# Fitting a helical minibinder to an Aha1-like domain

This site mixes aromatic rings with polar side chains, charges and backbone groups. A binder has to cover the rings while leaving the polar groups with suitable partners, whether water or its own residues. The target is an Activator of Hsp90 ATPase homologue 1/2-like C-terminal domain-containing protein from Bacteroidota, and the binder is an 81-residue minibinder that meets it with two helices.

Target sequence: MEFTLKTTLNAQAKDIYNAWISSEGHTKMTGGKATASNKIGGSFTAWNGYIQGENLVLEQDKRIVQSWRTSQFESHEEDSQVEVLLVEKGDSTELTLIHSKVPESGEHYIKGWDEHYFQPMKKYFTKN

Starting binder: QPPSYFERRSGRSREEEIREFLRQARNALNWQLLPVEFVERRVRRSNDPGERRRLRRRVIRKMEVLEESIFRMLREFRELL

Predicted starting complex, target first:
């Protein structure tokens, strides 16, 4: 299964990118505990270890591709892939999330991305 | 900025870390309930008794995974104390 989600954030692409690949930034913008690496091949976890994976592609301020699985993946299920694309639109950034190789039971991840990433990220990146 | 709470602050810093951990743990558990809820909704929408039984067994397995997550969080919490 594959799906594409989009959201617009009141922030520059560099701030979103750097938050995504840092332990503190990812944790603060989502409210879920994360550990992250800024290197290709580096490992990450999110949401107290519920999510884990590795950085596959890192294009500064533009694109992040990670392998991705949760504790709910069965042992025979291969890792899924998450691709985050960032395109600045004036004072905002359009974030496109492409989640591919999703297990057939993974329809709930669509709601999970909205509730646990997009909504808290919109709140975190509000202009003050 | 130093990451160690002992280097920065008194017991208030540890107290803040515990509060933050509990908030993050609650958020992570809330997300982990989504797959359970989705399978349970499929049980309610199914008119096939065999499918309903299989889906109910899946609900149980997904709750068992959640139980493992709680034990992991408990181990992490003990390290904060």

All structures and outcomes here are computed, not measured. Each mutant is made from, and compared with, the working design, the best one up to that point. Substitutions always refer to the binder.

## 1. Q32M

Would Q32M make predicted binding worse or better?

Better, and this mutant becomes the working design. In helix 1, methionine rests against target Y50 as glutamine did, and its backbone gains a hydrogen bond to target Q72, while binder F38 loses touch with target E107. A nonpolar side chain plausibly suits the tyrosine ring better than an amide.

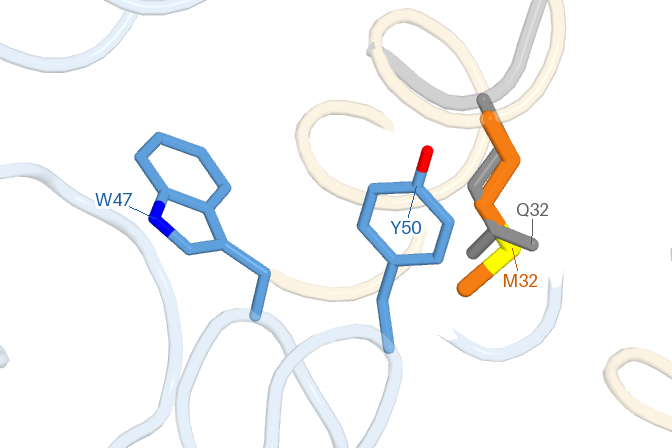
Q32M beside target W47 and Y50, with the old side chain gray, the new one orange and target residues blue, as in all close-ups. These views use one predicted model apiece and draw its polar contacts as dashes; the discussion ignores those that don't recur across predictions.

## 2. P35I/F38W/R72M

What is the net effect of P35I/F38W/R72M on modelled binding?

A large loss, with no reliable placement on the target. In the working design, P35 touches target Q72 and H108, F38 touches H108, and R72 in helix 2 hydrogen-bonds to the backbone of target N48. The first two substitutions add bulk and the third removes a hydrogen-bond donor, but their effects cannot be separated.

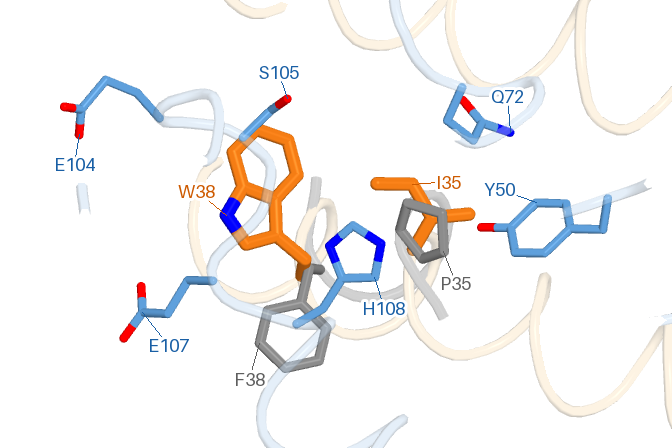
P35I and F38W with target Y50, Q72, S105, E107 and H108.

## 3. Q24H/A25K/L34E

Is Q24H/A25K/L34E expected to enhance affinity, leave it alone or harm it?

Harm it, severely. Position 24 shifts from target K33 to G31, and K25 hydrogen-bonds to target N48, which binder A28 and M73 no longer lean on. E34 trades leucine's contact with target K111 for a hydrogen bond to H116, bringing its negative charge near target E115. That repulsion may contribute, though no substitution is tested alone.

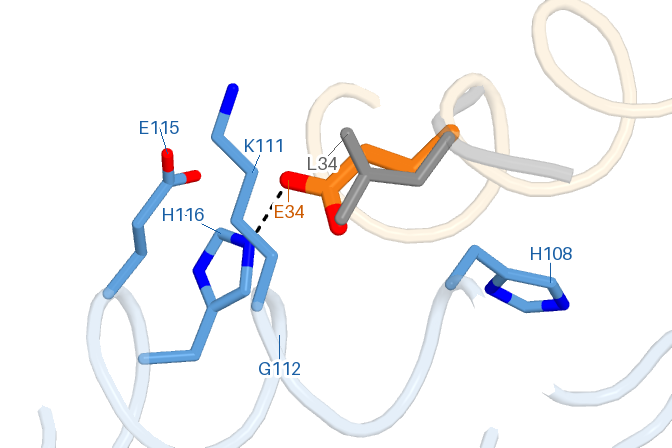
L34E among target H108, K111, G112, E115 and H116.

## 4. W31N

Is the W31N mutant predicted to hold the target as well as before?

No, far less well, and its position becomes uncertain. W31 in helix 1 nestles among target W47, Y50, I51, W68, G112, H116 and Y117. A small, polar asparagine probably leaves this largely aromatic pocket unfilled.

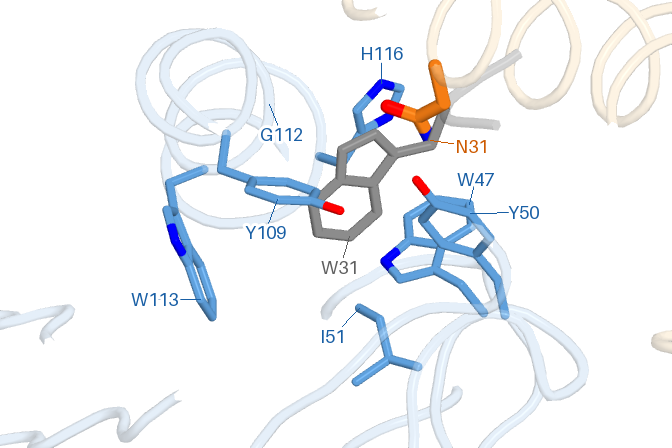
W31N with target W47, Y50, I51, G112 and H116.

## 5. A28E

Would A28E weaken or strengthen modelled binding?

Weaken it greatly. Alanine lies against target W47 and N48, whereas glutamate keeps only W47. Nearby, binder Q24 leaves target K33, and binder N27 loses its hydrogen bond to the backbone of target G31. A longer, charged side chain seems to disturb this closely fitted stretch of helix 1.

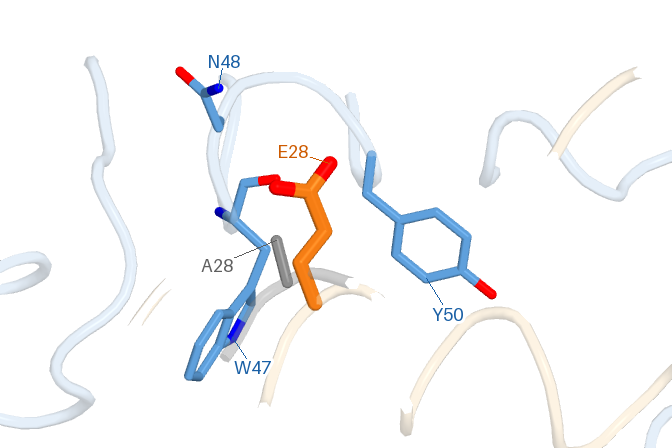
A28E beside target W47, N48 and Y50.

## 6. E76N

On balance, what does E76N do to predicted binding?

It causes a large loss, leaving no dependable binding arrangement. E76 in helix 2 only grazes target N48, so its contacts do not explain the result. Its charge or its tendency to favor a helix might matter.

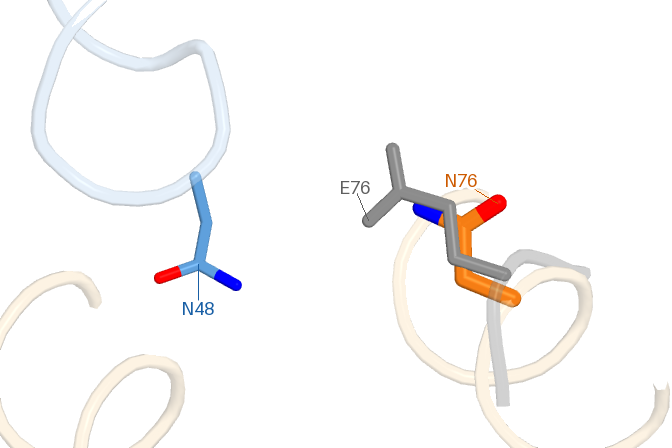
E76N near target N48, with the mutant laid onto the earlier design's pose.

## 7. F38L

Is the computed effect of F38L on affinity enhancing, neutral or detrimental?

Strongly detrimental. Phenylalanine in helix 1 lies against target H108, while leucine merely brushes H108 and S105. A new salt bridge from binder E76 to target K33 does not compensate. The broad ring appears to cover the histidine in a way that leucine cannot.

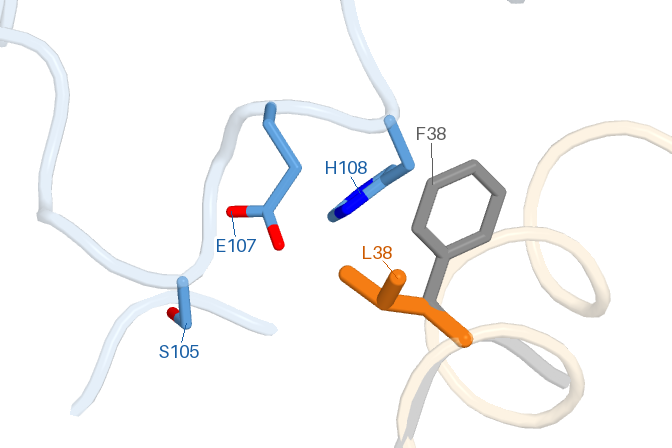
F38L near target S105, E107 and H108.

## 8. P35G

In the model, does P35G keep the binder's hold on the target?

No, the hold is much weaker, and no convincing complex forms. Proline's compact ring sits against target Q72 and H108. Glycine removes that surface and frees the backbone, either of which could explain the loss.

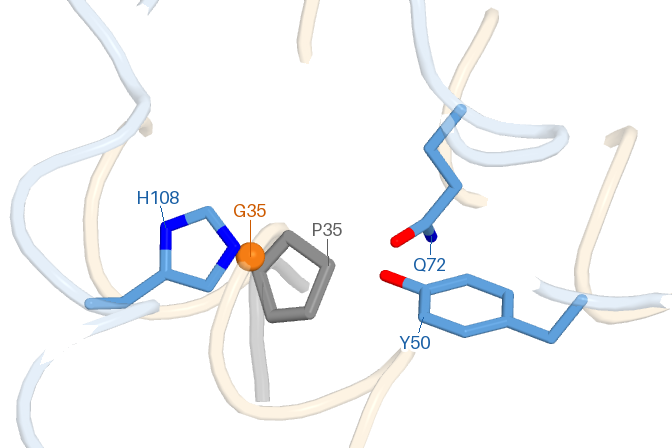
P35G with target Y50, Q72 and H108.

## 9. L66R

Would L66R make the binder's expected affinity worse or better?

Far worse, with no trustworthy placement. L66 in helix 2 has only a glancing contact with target Q72, too little to account for this. Arginine may instead upset the packing between the binder's own helices.

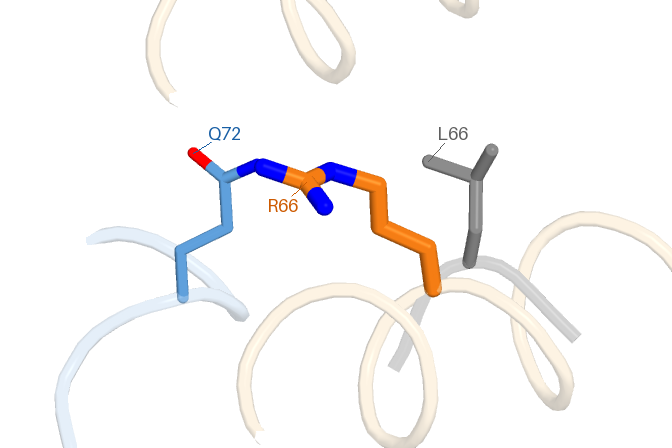
L66R near target Q72.

## 10. P35R

What net change in predicted binding follows from P35R?

A large loss, and the mutant cannot be placed with assurance. A long, charged side chain replaces the ring beside target Q72 and H108. Glycine also fares badly, as does the combination containing isoleucine, suggesting that proline's particular shape or backbone constraint matters.

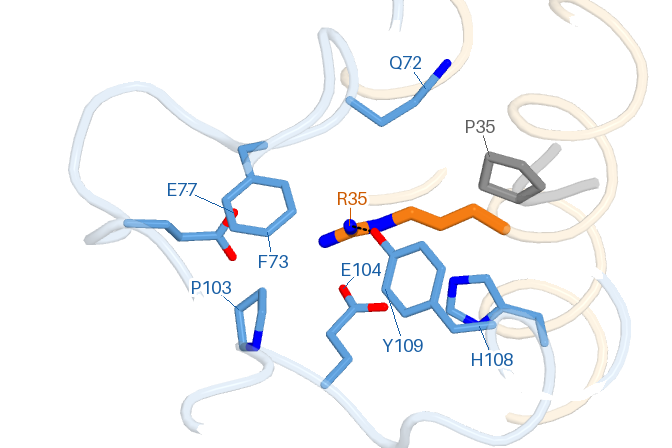
P35R with target Q72, F73, E77, H108 and Y109.

## 11. S69N

Does S69N count as enhancing, neutral or detrimental for modelled affinity?

Enhancing, and it joins Q32M in the working design. Serine in helix 2 scarcely reaches target S71, but asparagine hydrogen-bonds to it. Binder F38 and R72 also pick up contacts with target E107 and G49, respectively. The longer amide probably bridges a gap to a polar partner.

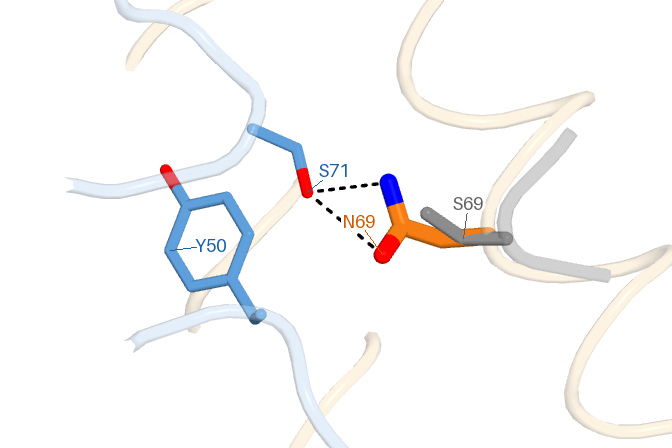
S69N beside target Y50 and S71.

## 12. W31F

Is the W31F mutant expected to hold on as well as the working design?

Yes, about as well, and the working design keeps W31. Phenylalanine retains target W47, Y50, I51, G112 and H116, giving up W68 and Y117. Set beside W31N, this suggests that the pocket needs a substantial nonpolar ring, though not necessarily tryptophan.

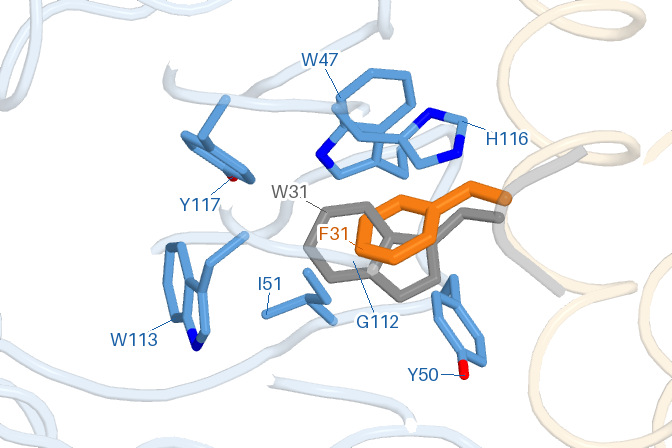
W31F among target W47, Y50, I51, G112, H116 and Y117.

## 13. S4N

Would S4N leave predicted binding worse or better?

Neither, and the mutant is set aside. Position 4 lies in a loop near the binder's N-terminus, where neither polar side chain makes lasting contact with the target.

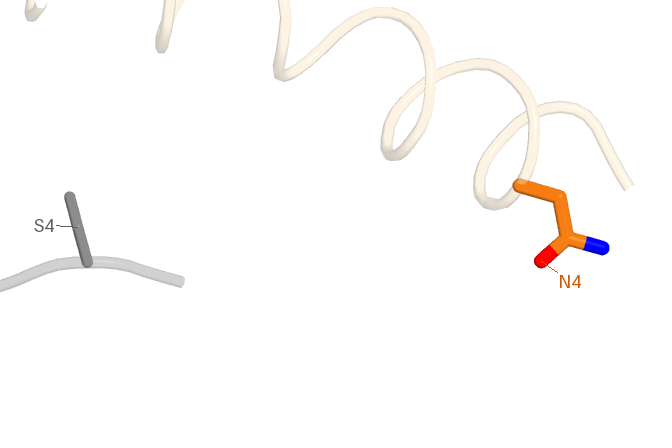
S4N with the old binder laid onto the new pose and no target residue close enough to draw.

## 14. L34F/V65T/N69T

What is the overall effect of L34F/V65T/N69T on computed binding?

A large loss, with no credible docked position. Beforehand, L34 rests on target K111, V65 on target S71 and Q72, and N69 hydrogen-bonds to S71. The mutant adds bulk at 34, polarity at 65 and a shorter reach at 69, and any of these could be responsible.

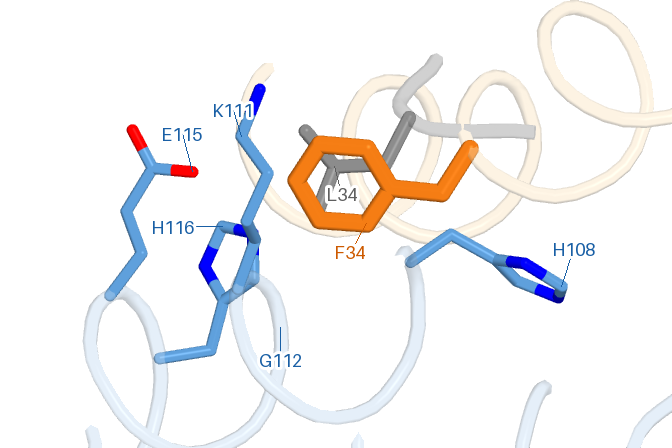
L34F among target H108, K111, G112, E115 and H116.

## 15. R23K

Is R23K predicted to raise, preserve or lower affinity?

Preserve it, roughly, so R23 stays. Both long, positive side chains just skim target G31 from helix 1, which is consistent with a tolerant position at the interface's edge.

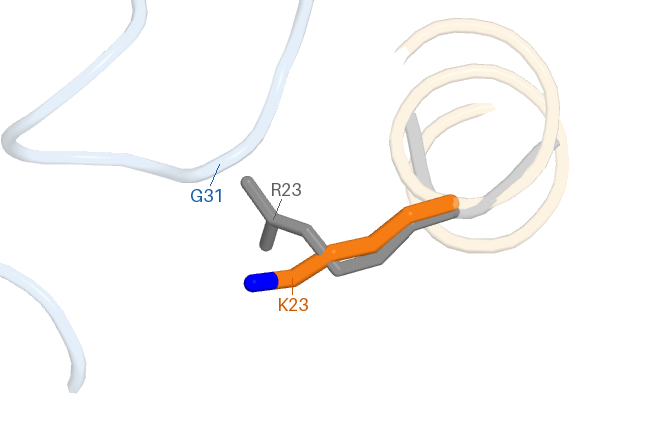
R23K near target G31.

## 16. E76L

Does the modelled E76L mutant grip the target as well as before?

No, much less well, and where it sits is unclear. Again the faint contact with target N48 offers no explanation. Leucine favors helices yet fares badly like asparagine, so the loss of negative charge is the likelier shared cause.

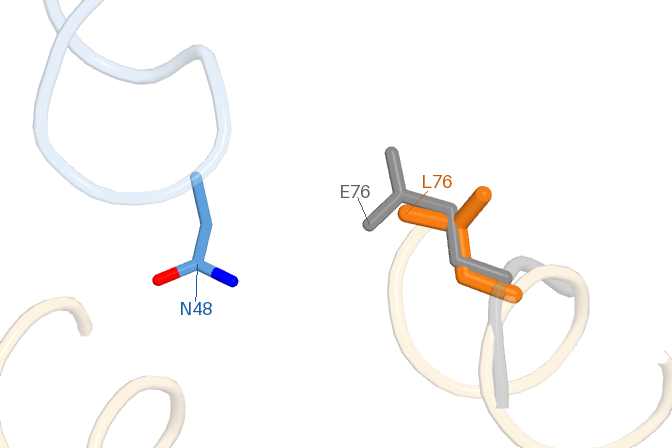
E76L near target N48.

## 17. Q24N/M32L/F38Q

Would Q24N/M32L/F38Q worsen or improve expected binding?

Worsen it greatly. Position 24 moves from target K33 to G31 and G32, while L32 stays on target Y50. Q38 forms hydrogen bonds with target S105 and H108 and still touches H108, but loses phenylalanine's contacts with E107 and K111. Given F38L, the missing ring is a reasonable suspect, although the other substitutions may contribute.

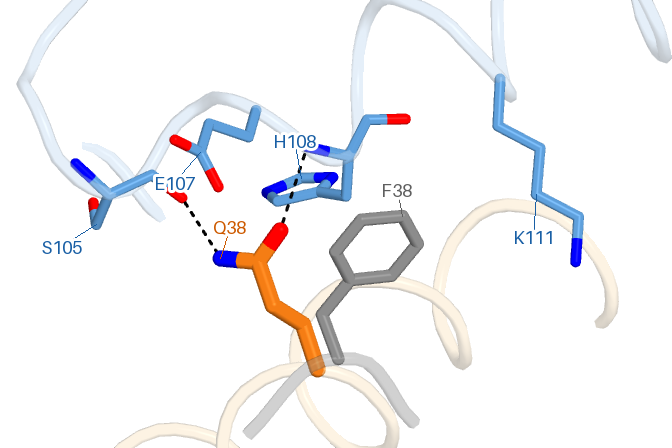
F38Q with target S105, E107, H108 and K111.

## 18. V65L

What net effect does V65L have on predicted binding?

A loss. Valine in helix 2 fits against target S71 and Q72, whereas leucine keeps only Q72. Binder R61 gains a salt bridge to target E74 without making up the difference. The shorter valine seems to match this loop better.

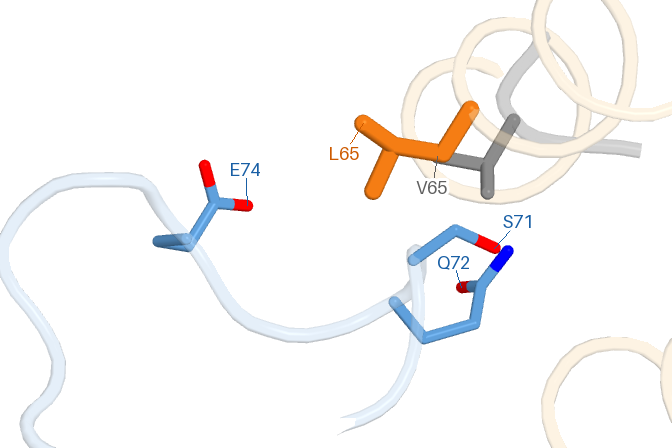
V65L beside target S71, Q72 and E74.

## 19. S4N/V39A/K62R

Is S4N/V39A/K62R enhancing, neutral or detrimental for computed affinity?

Enhancing, and all three substitutions are kept. Positions 4 and 39 have no persistent target contact before or after. R62 in helix 2 retains the bond from its backbone to target Q72, now lies against that residue, and hydrogen-bonds to both the backbone and side chain of target S105. Arginine's branched tip offers a plausible explanation, and S4N alone is neutral, but K62R is never separated from V39A.

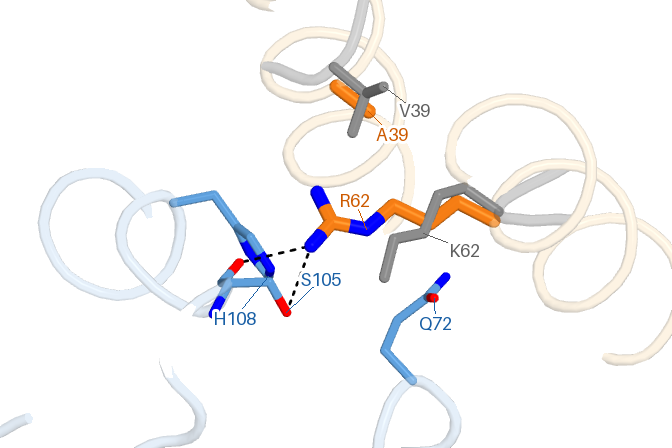
K62R and V39A with target Q72, S105 and H108.

## What this target wants from a binder

The best design carries S4N/Q32M/V39A/K62R/S69N. It is predicted to bind far better than the start, with a confidently modelled interface.

Final binder: QPPNYFERRSGRSREEEIREFLRQARNALNWMLLPVEFAERRVRRSNDPGERRRLRRRVIRRMEVLEENIFRMLREFRELL

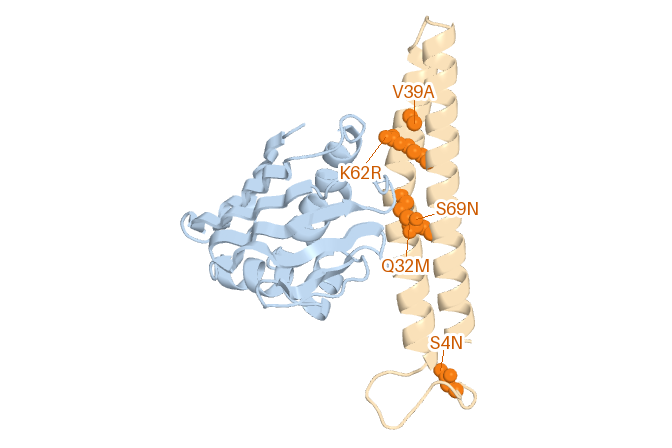
The final complex, with the target pale blue, the binder pale orange and side chains that differ from the start as orange spheres.

On helix 1, the predictions favor an aromatic anchor at 31, either tryptophan or phenylalanine, in the pocket around target W47, Y50 and H116. They also favor a small alanine at 28 against target W47, methionine at 32 on target Y50, and proline at 35 and phenylalanine at 38 against target H108. Binder Q24 and L34 are sensible to retain, though they are changed only in combinations.

On helix 2, the predictions favor compact valine at 65 and polar side chains that reach the target's loops: asparagine at 69 for target S71 and, less certainly, arginine at 62 for target S105. Binder L66 and E76 are worth preserving despite their minimal contact, whereas positions 4 and 23 tolerate the conservative changes tried.

The predictions disfavor a small polar residue at 31, a long charged one at 28, replacing P35, removing the ring at 38 and enlarging V65. A new hydrogen bond or salt bridge is no guarantee of better modelled binding, since several mutants gain one while losing close packing and fare worse.